The target was a sulfate transporter from Dactylosporangium, or possibly a single domain of it. Its binding site was a mostly helical surface bordered by loops.

Target sequence: MKDALIIDGELTVAVAAEQQARLRAFLERGTAADVDLSGVTELDTAGLQLLLVARREAAQRGITLTFHNPSRAVHDVFVMAHLDLDGAPR

Starting minibinder, 94 residues: SKKYYLIFFIKVFDNGIPFIPVDDPEDPKELEEILYNALLDFFEKKFKDEFSEEQAEKIARLLAKDIVTAFENGDEPLFSVEELFRDIIDFKNS

Co-folded model of the target and the binder:
Amino acid sequence: MKDALIIDGELTVAVAAEQQARLRAFLERGTAADVDLSGVTELDTAGLQLLLVARREAAQRGITLTFHNPSRAVHDVFVMAHLDLDGAPR
Amino acid sequence: SKKYYLIFFIKVFDNGIPFIPVDDPEDPKELEEILYNALLDFFEKKFKDEFSEEQAEKIARLLAKDIVTAFENGDEPLFSVEELFRDIIDFKNS
Repeated sequence: MKDALIIDGELTVAVAAEQQARLRAFLERGTAADVDLSGVTELDTAGLQLLLVARREAAQRGITLTFHNPSRAVHDVFVMAHLDLDGAPR
Repeated sequence: SKKYYLIFFIKVFDNGIPFIPVDDPEDPKELEEILYNALLDFFEKKFKDEFSEEQAEKIARLLAKDIVTAFENGDEPLFSVEELFRDIIDFKNS
């Protein structure tokens, strides 16, 4: 049962409400959640927060959430915030 | 236009606004510095032992830039600043 949620393009305040709804619906499907971040071209602090909230919401439901293949944009924001992505690539 | 940044601040800080001596800055760079210093003060008062000084400075700078950009674009924040800091702490500890 391997469904990855693919996030492409900007992950920013401009699209935050839409992307939050996508993430929440994805988590409601219920067992393991793989999120591919390779196509993220821009990440701001709203986008960062969406990812952090998704992990918390997954944990509250007992779902293992894994972020895969972070793009340079994602990596640079996490490094600047002194945060490590959990849920090892692949 | 000029009144809208105060309304935006109230939303972003979830009515927990630190004191900001507000001249009506027309320069986005000046607004960024005002926000940066307010965010550092907020860190020191509410999250002093949760973040290193270097981490607080980097997050405050990122967030100040993003708040100015959102304000200039007319975007609305989805979460408050306090919620962001709490979410970062939760992520670090998980």

All structures and binding effects described here, however believable, were computed rather than measured.

The binder's helix 3 lay against target D44, T45 and the stretch from M80 to H82. The following loop reached target V13, A16, Q49 and V53, while helix 4 met the target's hydrophobic L52, F78 and L83 and its polar Q49, R55 and R56. Each variant carried mutations in the binder and was compared with the parent sequence, meaning the best design up to that point.

E83→R scored below the parent sequence. In helix 4, E83 had only grazed target Q49, whereas the arginine brought a positive charge close to target R56. Repulsion probably outweighed a new contact between binder A70 and target V13.

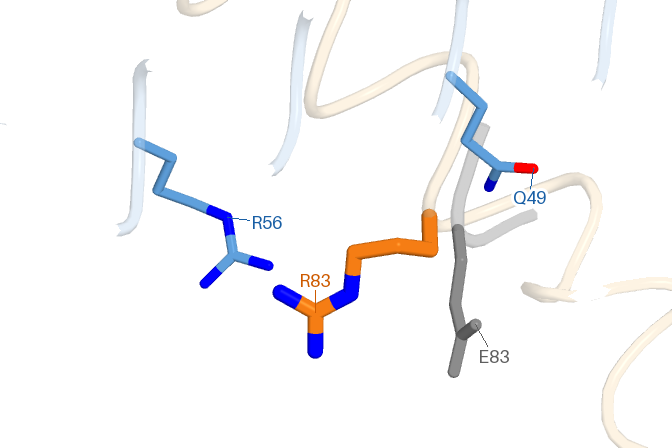
E83→R beside target Q49 and R56, with the old side chain in gray, the new one in orange and target residues in blue. Dashes in these pictures mark polar contacts in a single prediction; the discussion ignores those that don't recur across predictions.

D75→W also scored below the parent. The loop aspartate had rested against target V13, and tryptophan reached target A14 as well. Wider contact did not help, perhaps because a bulky ring suited this loop less than a small, easily hydrated carboxylate.

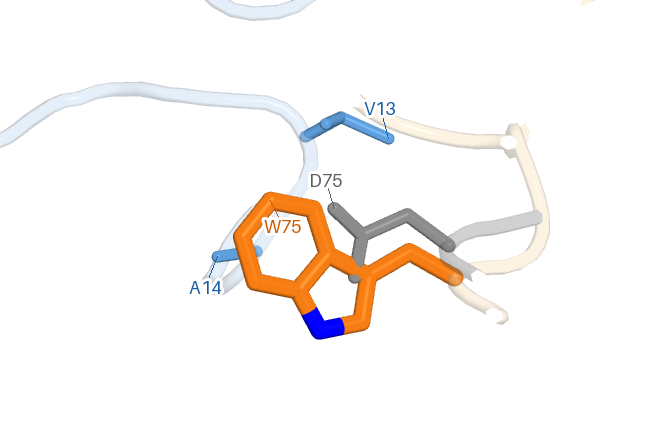
D75→W with target V13 and A14.

With F79→G, the score fell below the parent's. The loop phenylalanine had covered target Q49 and V53, while glycine, having no side chain, made no lasting contact. Binder L78 picked up target L50, but that apparently did not make up for the missing ring.

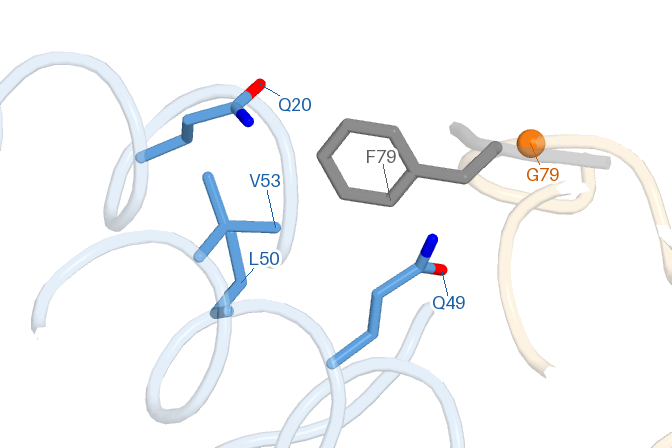
F79→G with target Q20, Q49, L50 and V53.

L78→V + F79→G + F91→E scored far below the parent, and the variant could not be placed reliably on the target. Besides removing the ring at 79, it shortened a leucine that had touched target A16 and replaced F91, which had nestled among target L52, R55, F78 and L83. A carboxylate would be expected to fit that largely hydrophobic patch poorly, though its share of the loss was not isolated.

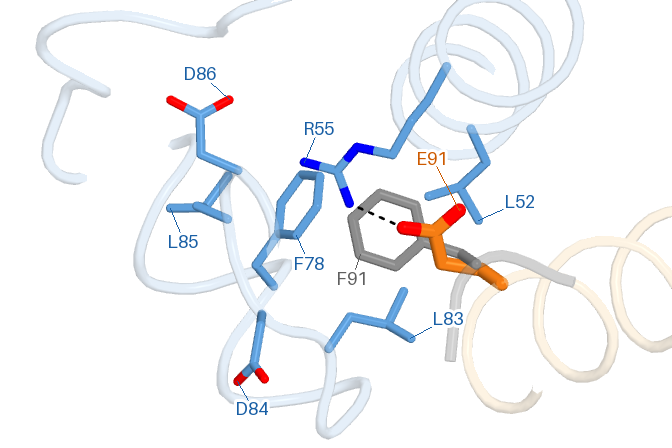
F91→E with the surrounding target residues, including L52, R55, F78 and L83.

Q55→M + K58→D + F79→G scored above the parent and became the new parent sequence. In helix 3, M55 stayed against target H82 but gave up the glutamine's hydrogen bond to the backbone of target A81. D58 kept the lysine's contact with target M80 and added both packing and a hydrogen bond to target H82, whose backbone also gained a hydrogen bond from binder K92. G79 merely brushed target Q49. Since F79→G alone had been unfavorable, the gain probably came from the helix 3 mutations, but all three were carried forward.

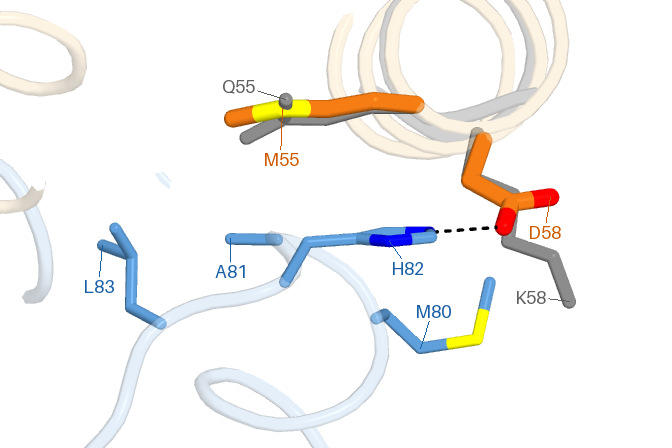
Q55→M + K58→D beside target M80, A81, H82 and L83.

F19→E scored about level with this new parent and was not kept. Neither residue at this loop position had a persistent contact with the target, which may be why so large a chemical change mattered so little.

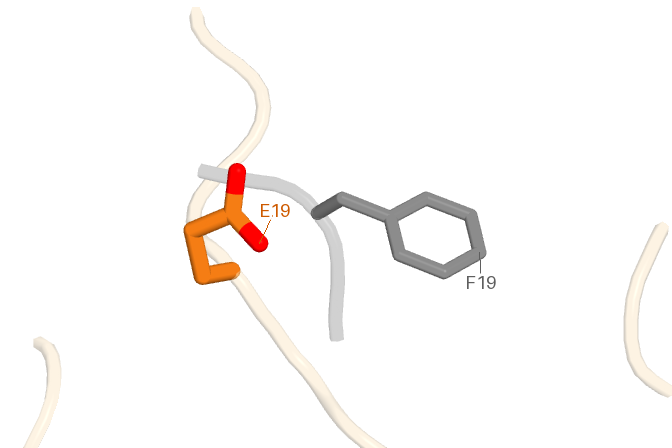
F19→E, with no target residue near enough to draw.

S80→Y came in below the parent. The loop serine had lightly touched target Q49, but tyrosine found no stable partner, and binder L78 lost its contact with target A16. The larger side chain may have unsettled the loop while contributing nothing itself.

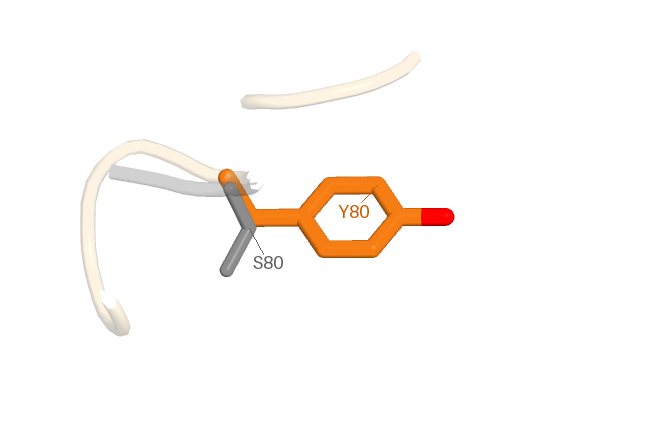
S80→Y, with no target residue within drawing distance.

The variant I59→F + G79→T + L84→T scored below the parent. F59 reached target T45 in addition to A81, both threonines hydrogen-bonded to target Q49, and binder D90 gained a salt bridge with target R56. However, D58 came off target M80, D87 shifted its packing from target L52 to Q49, and K92 lost its hydrogen bond to the target H82 backbone. New polar contacts must pay for the water they displace, so they may have been worth less than what was lost.

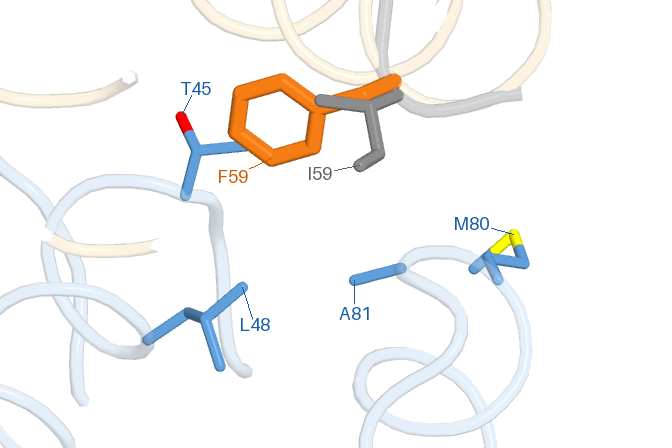
I59→F with target T45, L48, M80 and A81.

N15→P + E44→K + M55→Q likewise scored below the parent. Binder positions 15, in a loop, and 44, in helix 2, had no lasting target contact before or after. The restored Q55 recovered its hydrogen bond to the backbone of target A81, while, among other shifts, K92 lost its bond to target H82. The result was consistent with a preference for methionine at 55, although the proline or the charge reversal could have acted through the binder's own fold.

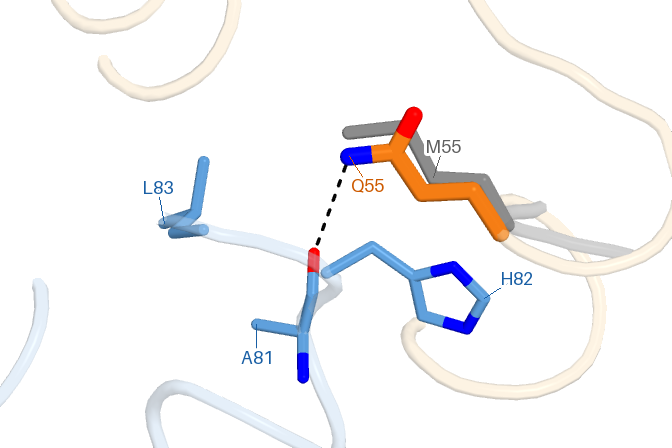
M55→Q beside target A81, H82 and L83.

E54→S left the score essentially unchanged, and the parent was retained. The helix 3 glutamate had leaned on target H82, which the shorter serine scarcely reached. That particular contact therefore seemed to contribute little.

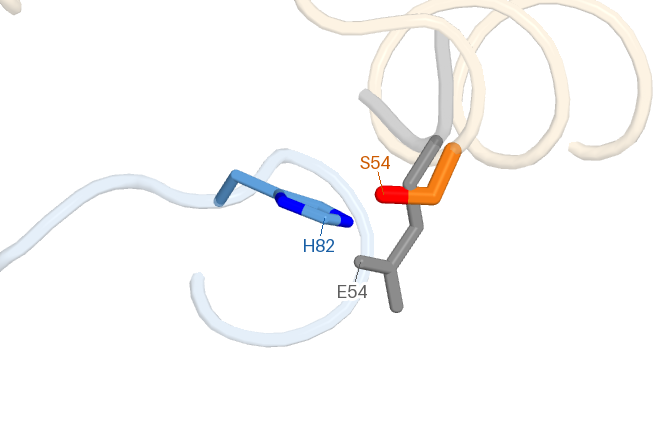
E54→S next to target H82.

D58→V dropped the score far below the parent's. Valine still touched target M80 but lost both the packing and the hydrogen bond to target H82. Nearby, E54 also left target H82, and L62 moved from target T45 to M80. This single mutation showed that position 58 mattered, plausibly because aspartate can accept a hydrogen bond from the histidine ring, whereas valine's side chain cannot and, being branched near the backbone, also suits a helix poorly.

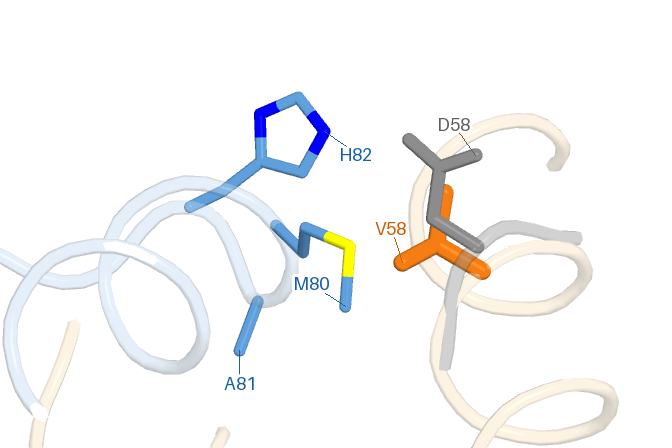
D58→V with target M80, A81 and H82.

D58→Y + I59→T + D66→K scored far below the parent too, with no dependable binding arrangement predicted. In the parent, D58 had engaged target M80 and H82, I59 had sat against target A81, and D66 had hydrogen-bonded to the side chain and backbone of target T45. Lysine might have been expected to suit the neighboring target D44, but any such benefit did not rescue the variant, and no one mutation could be blamed.

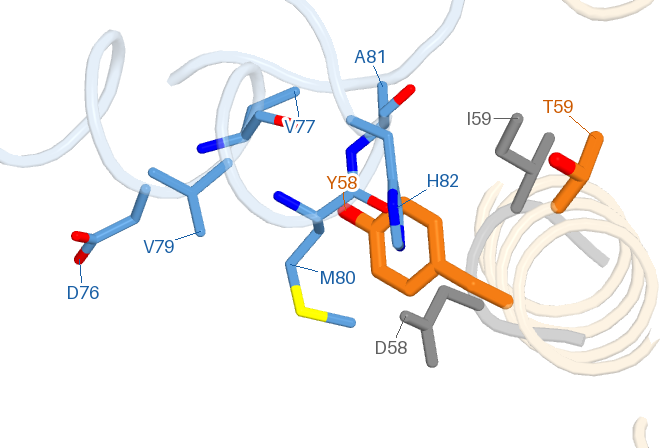
D58→Y + I59→T, overlaid on the parent's pose, near target residues including V77, M80, A81 and H82.

For L62→Q + L63→G + I88→V, the score was far below the parent's. Q62 kept contact with target T45 and added M80, but G63 almost lost touch with that threonine. In helix 4, V88 retained target L83 without reaching target L52, and K92 lost its hydrogen bond to target H82. Thinner hydrophobic packing and a flexible glycine within helix 3 were both plausible causes.

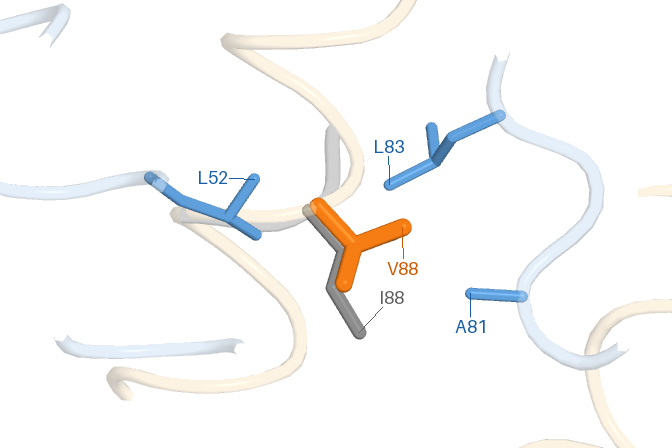
I88→V with target L52, A81 and L83.

F43→M scored above the parent and was carried forward into the new parent sequence. Neither side chain at this helix 2 position made sustained contact with the target. At the interface, binder D87 shifted its packing from target L52 to Q49, but that had also happened in lower-scoring variants. The contacts did not explain the gain, and an effect on the binder's internal packing was only a possibility.

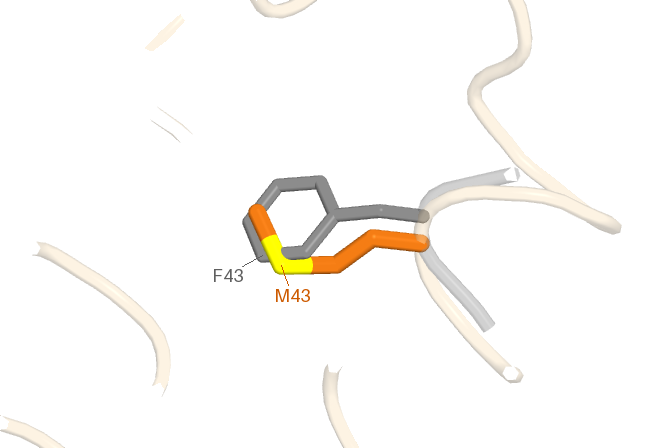
F43→M, with no target residue close enough to appear.

L62→V + A70→K + E76→R scored far below the updated parent. V62 touched target M80 in place of T45. K70 lay against target V13, which alanine had only grazed, and formed a salt bridge with target D44, while position 76 stayed marginal. Meanwhile, binder D66, D75 and L78 lost their packing against target D44, A14 and A16, respectively. The salt bridge apparently could not offset a poorer fit along helix 3 and the loop.

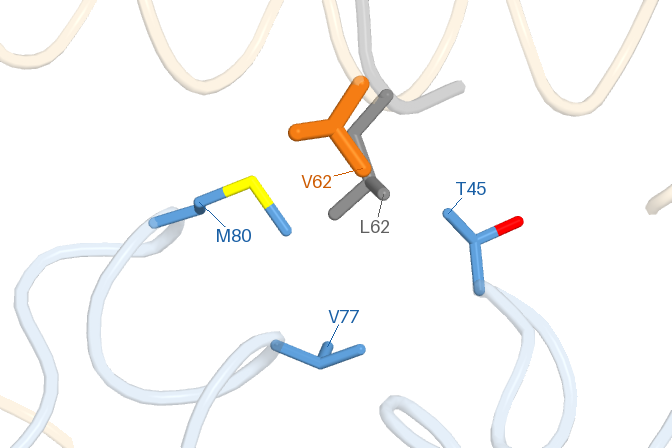
L62→V with target T45, V77 and M80.

E54→K scored on a par with the parent and was not adopted. Lysine made only glancing contact with target H82, where glutamate had packed. Together with the serine result, this suggested that neither length nor charge mattered much at position 54.

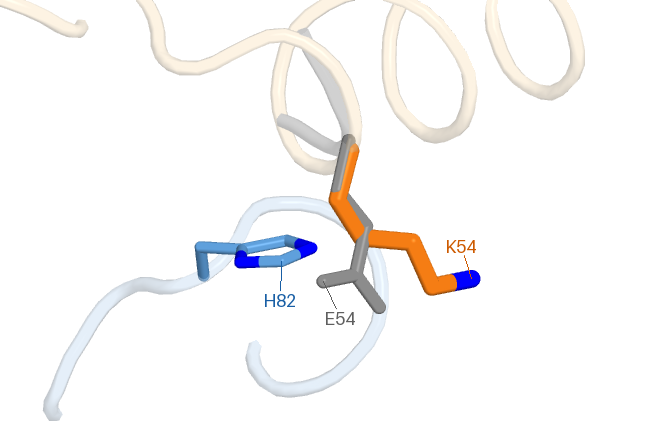
E54→K next to target H82.

L78→F + E83→P + L84→R landed far below the parent, and its placement on the target was too uncertain to read contacts from. Previously, L78 had met target A16, and L84 had lain against target Q49, which E83 just brushed. Proline could have distorted helix 4, and the larger side chains at 78 and 84 might not have fitted, but these effects were not separated.

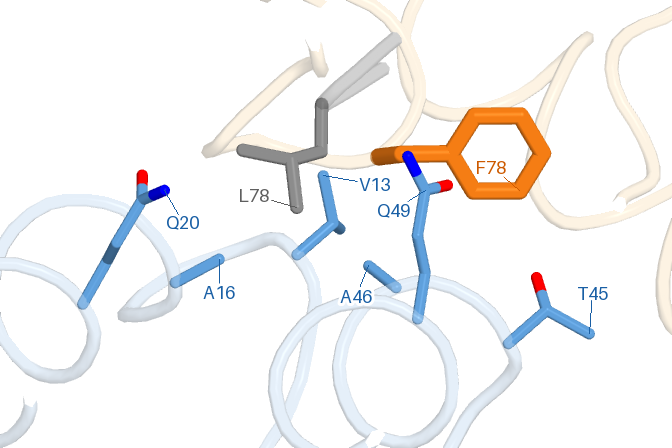
L78→F amid target residues including V13, A16, Q20 and Q49.

D66→F + F91→Y + K92→S scored below the parent. F66 removed a negative charge near target D44 and touched target V13, D44 and T45, but forfeited the hydrogen bonds to T45. Y91 kept the phenylalanine's packing and hydrogen-bonded to target R55 and the backbone of target D84, while position 92 remained peripheral. The binder loop also lost contact with target A14 and A16. Giving up the D66 hydrogen bonds was a plausible cost, though tyrosine at 91 was never assessed alone.

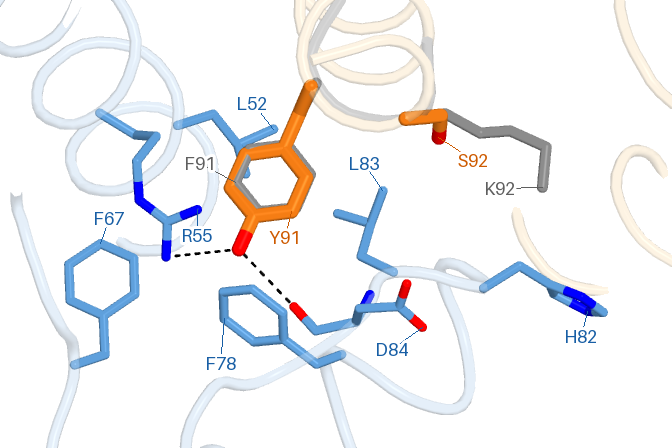
F91→Y + K92→S among target residues including L52, R55, F78, H82, L83 and D84.

The best design overall carried F43→M + Q55→M + K58→D + F79→G. It scored far above the starting design, and its interface was predicted with confidence.

Final sequence: SKKYYLIFFIKVFDNGIPFIPVDDPEDPKELEEILYNALLDFMEKKFKDEFSEEMAEDIARLLAKDIVTAFENGDEPLGSVEELFRDIIDFKNS

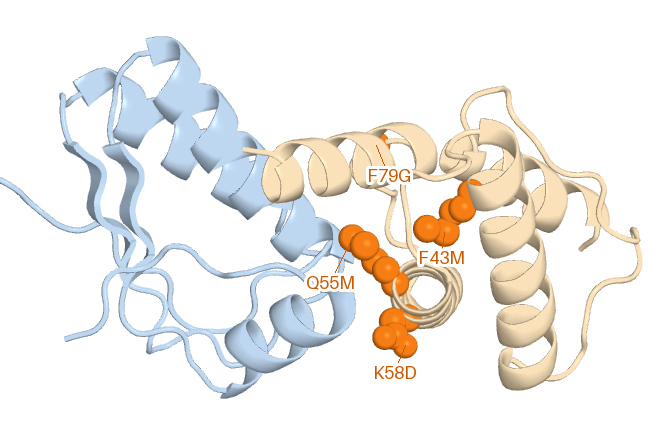
The whole final complex, with the target in pale blue, the binder in pale orange and the side chains that differ from the start as orange spheres.

Against this target, the predictions favored two helices combining hydrophobic packing with well-placed aspartates. The clearest evidence was at binder position 58, where an aspartate hydrogen-bonded to target H82 did far better than valine. Around it, the favored helix 3 had methionine at 55 against the same histidine, isoleucine at 59 on target A81, and leucines at 62 and 63 on target T45, to which D66 hydrogen-bonded. In the loop, D75 and L78 covered target V13, A14 and A16. Helix 4 set L84 against target Q49, and the bulky hydrophobic I88 and F91 against the patch around target L52 and L83. Most of these preferences were inferred from combined mutations, and D87 and D90, which paired with target R56, were never varied.

The predictions argued against arginine at binder position 83, near target R56, and against large aromatic rings at 75 or 80. Less directly, they disfavored charge at 84 or 91, and glycine or proline within the contacting helices. Glycine at 79 was unfavorable on its own despite surviving in the best design. Positions 19 and 54 tolerated the changes tried, and methionine at 43 helped without a direct contact. Added hydrogen bonds or salt bridges were often not enough when existing contacts were lost alongside them.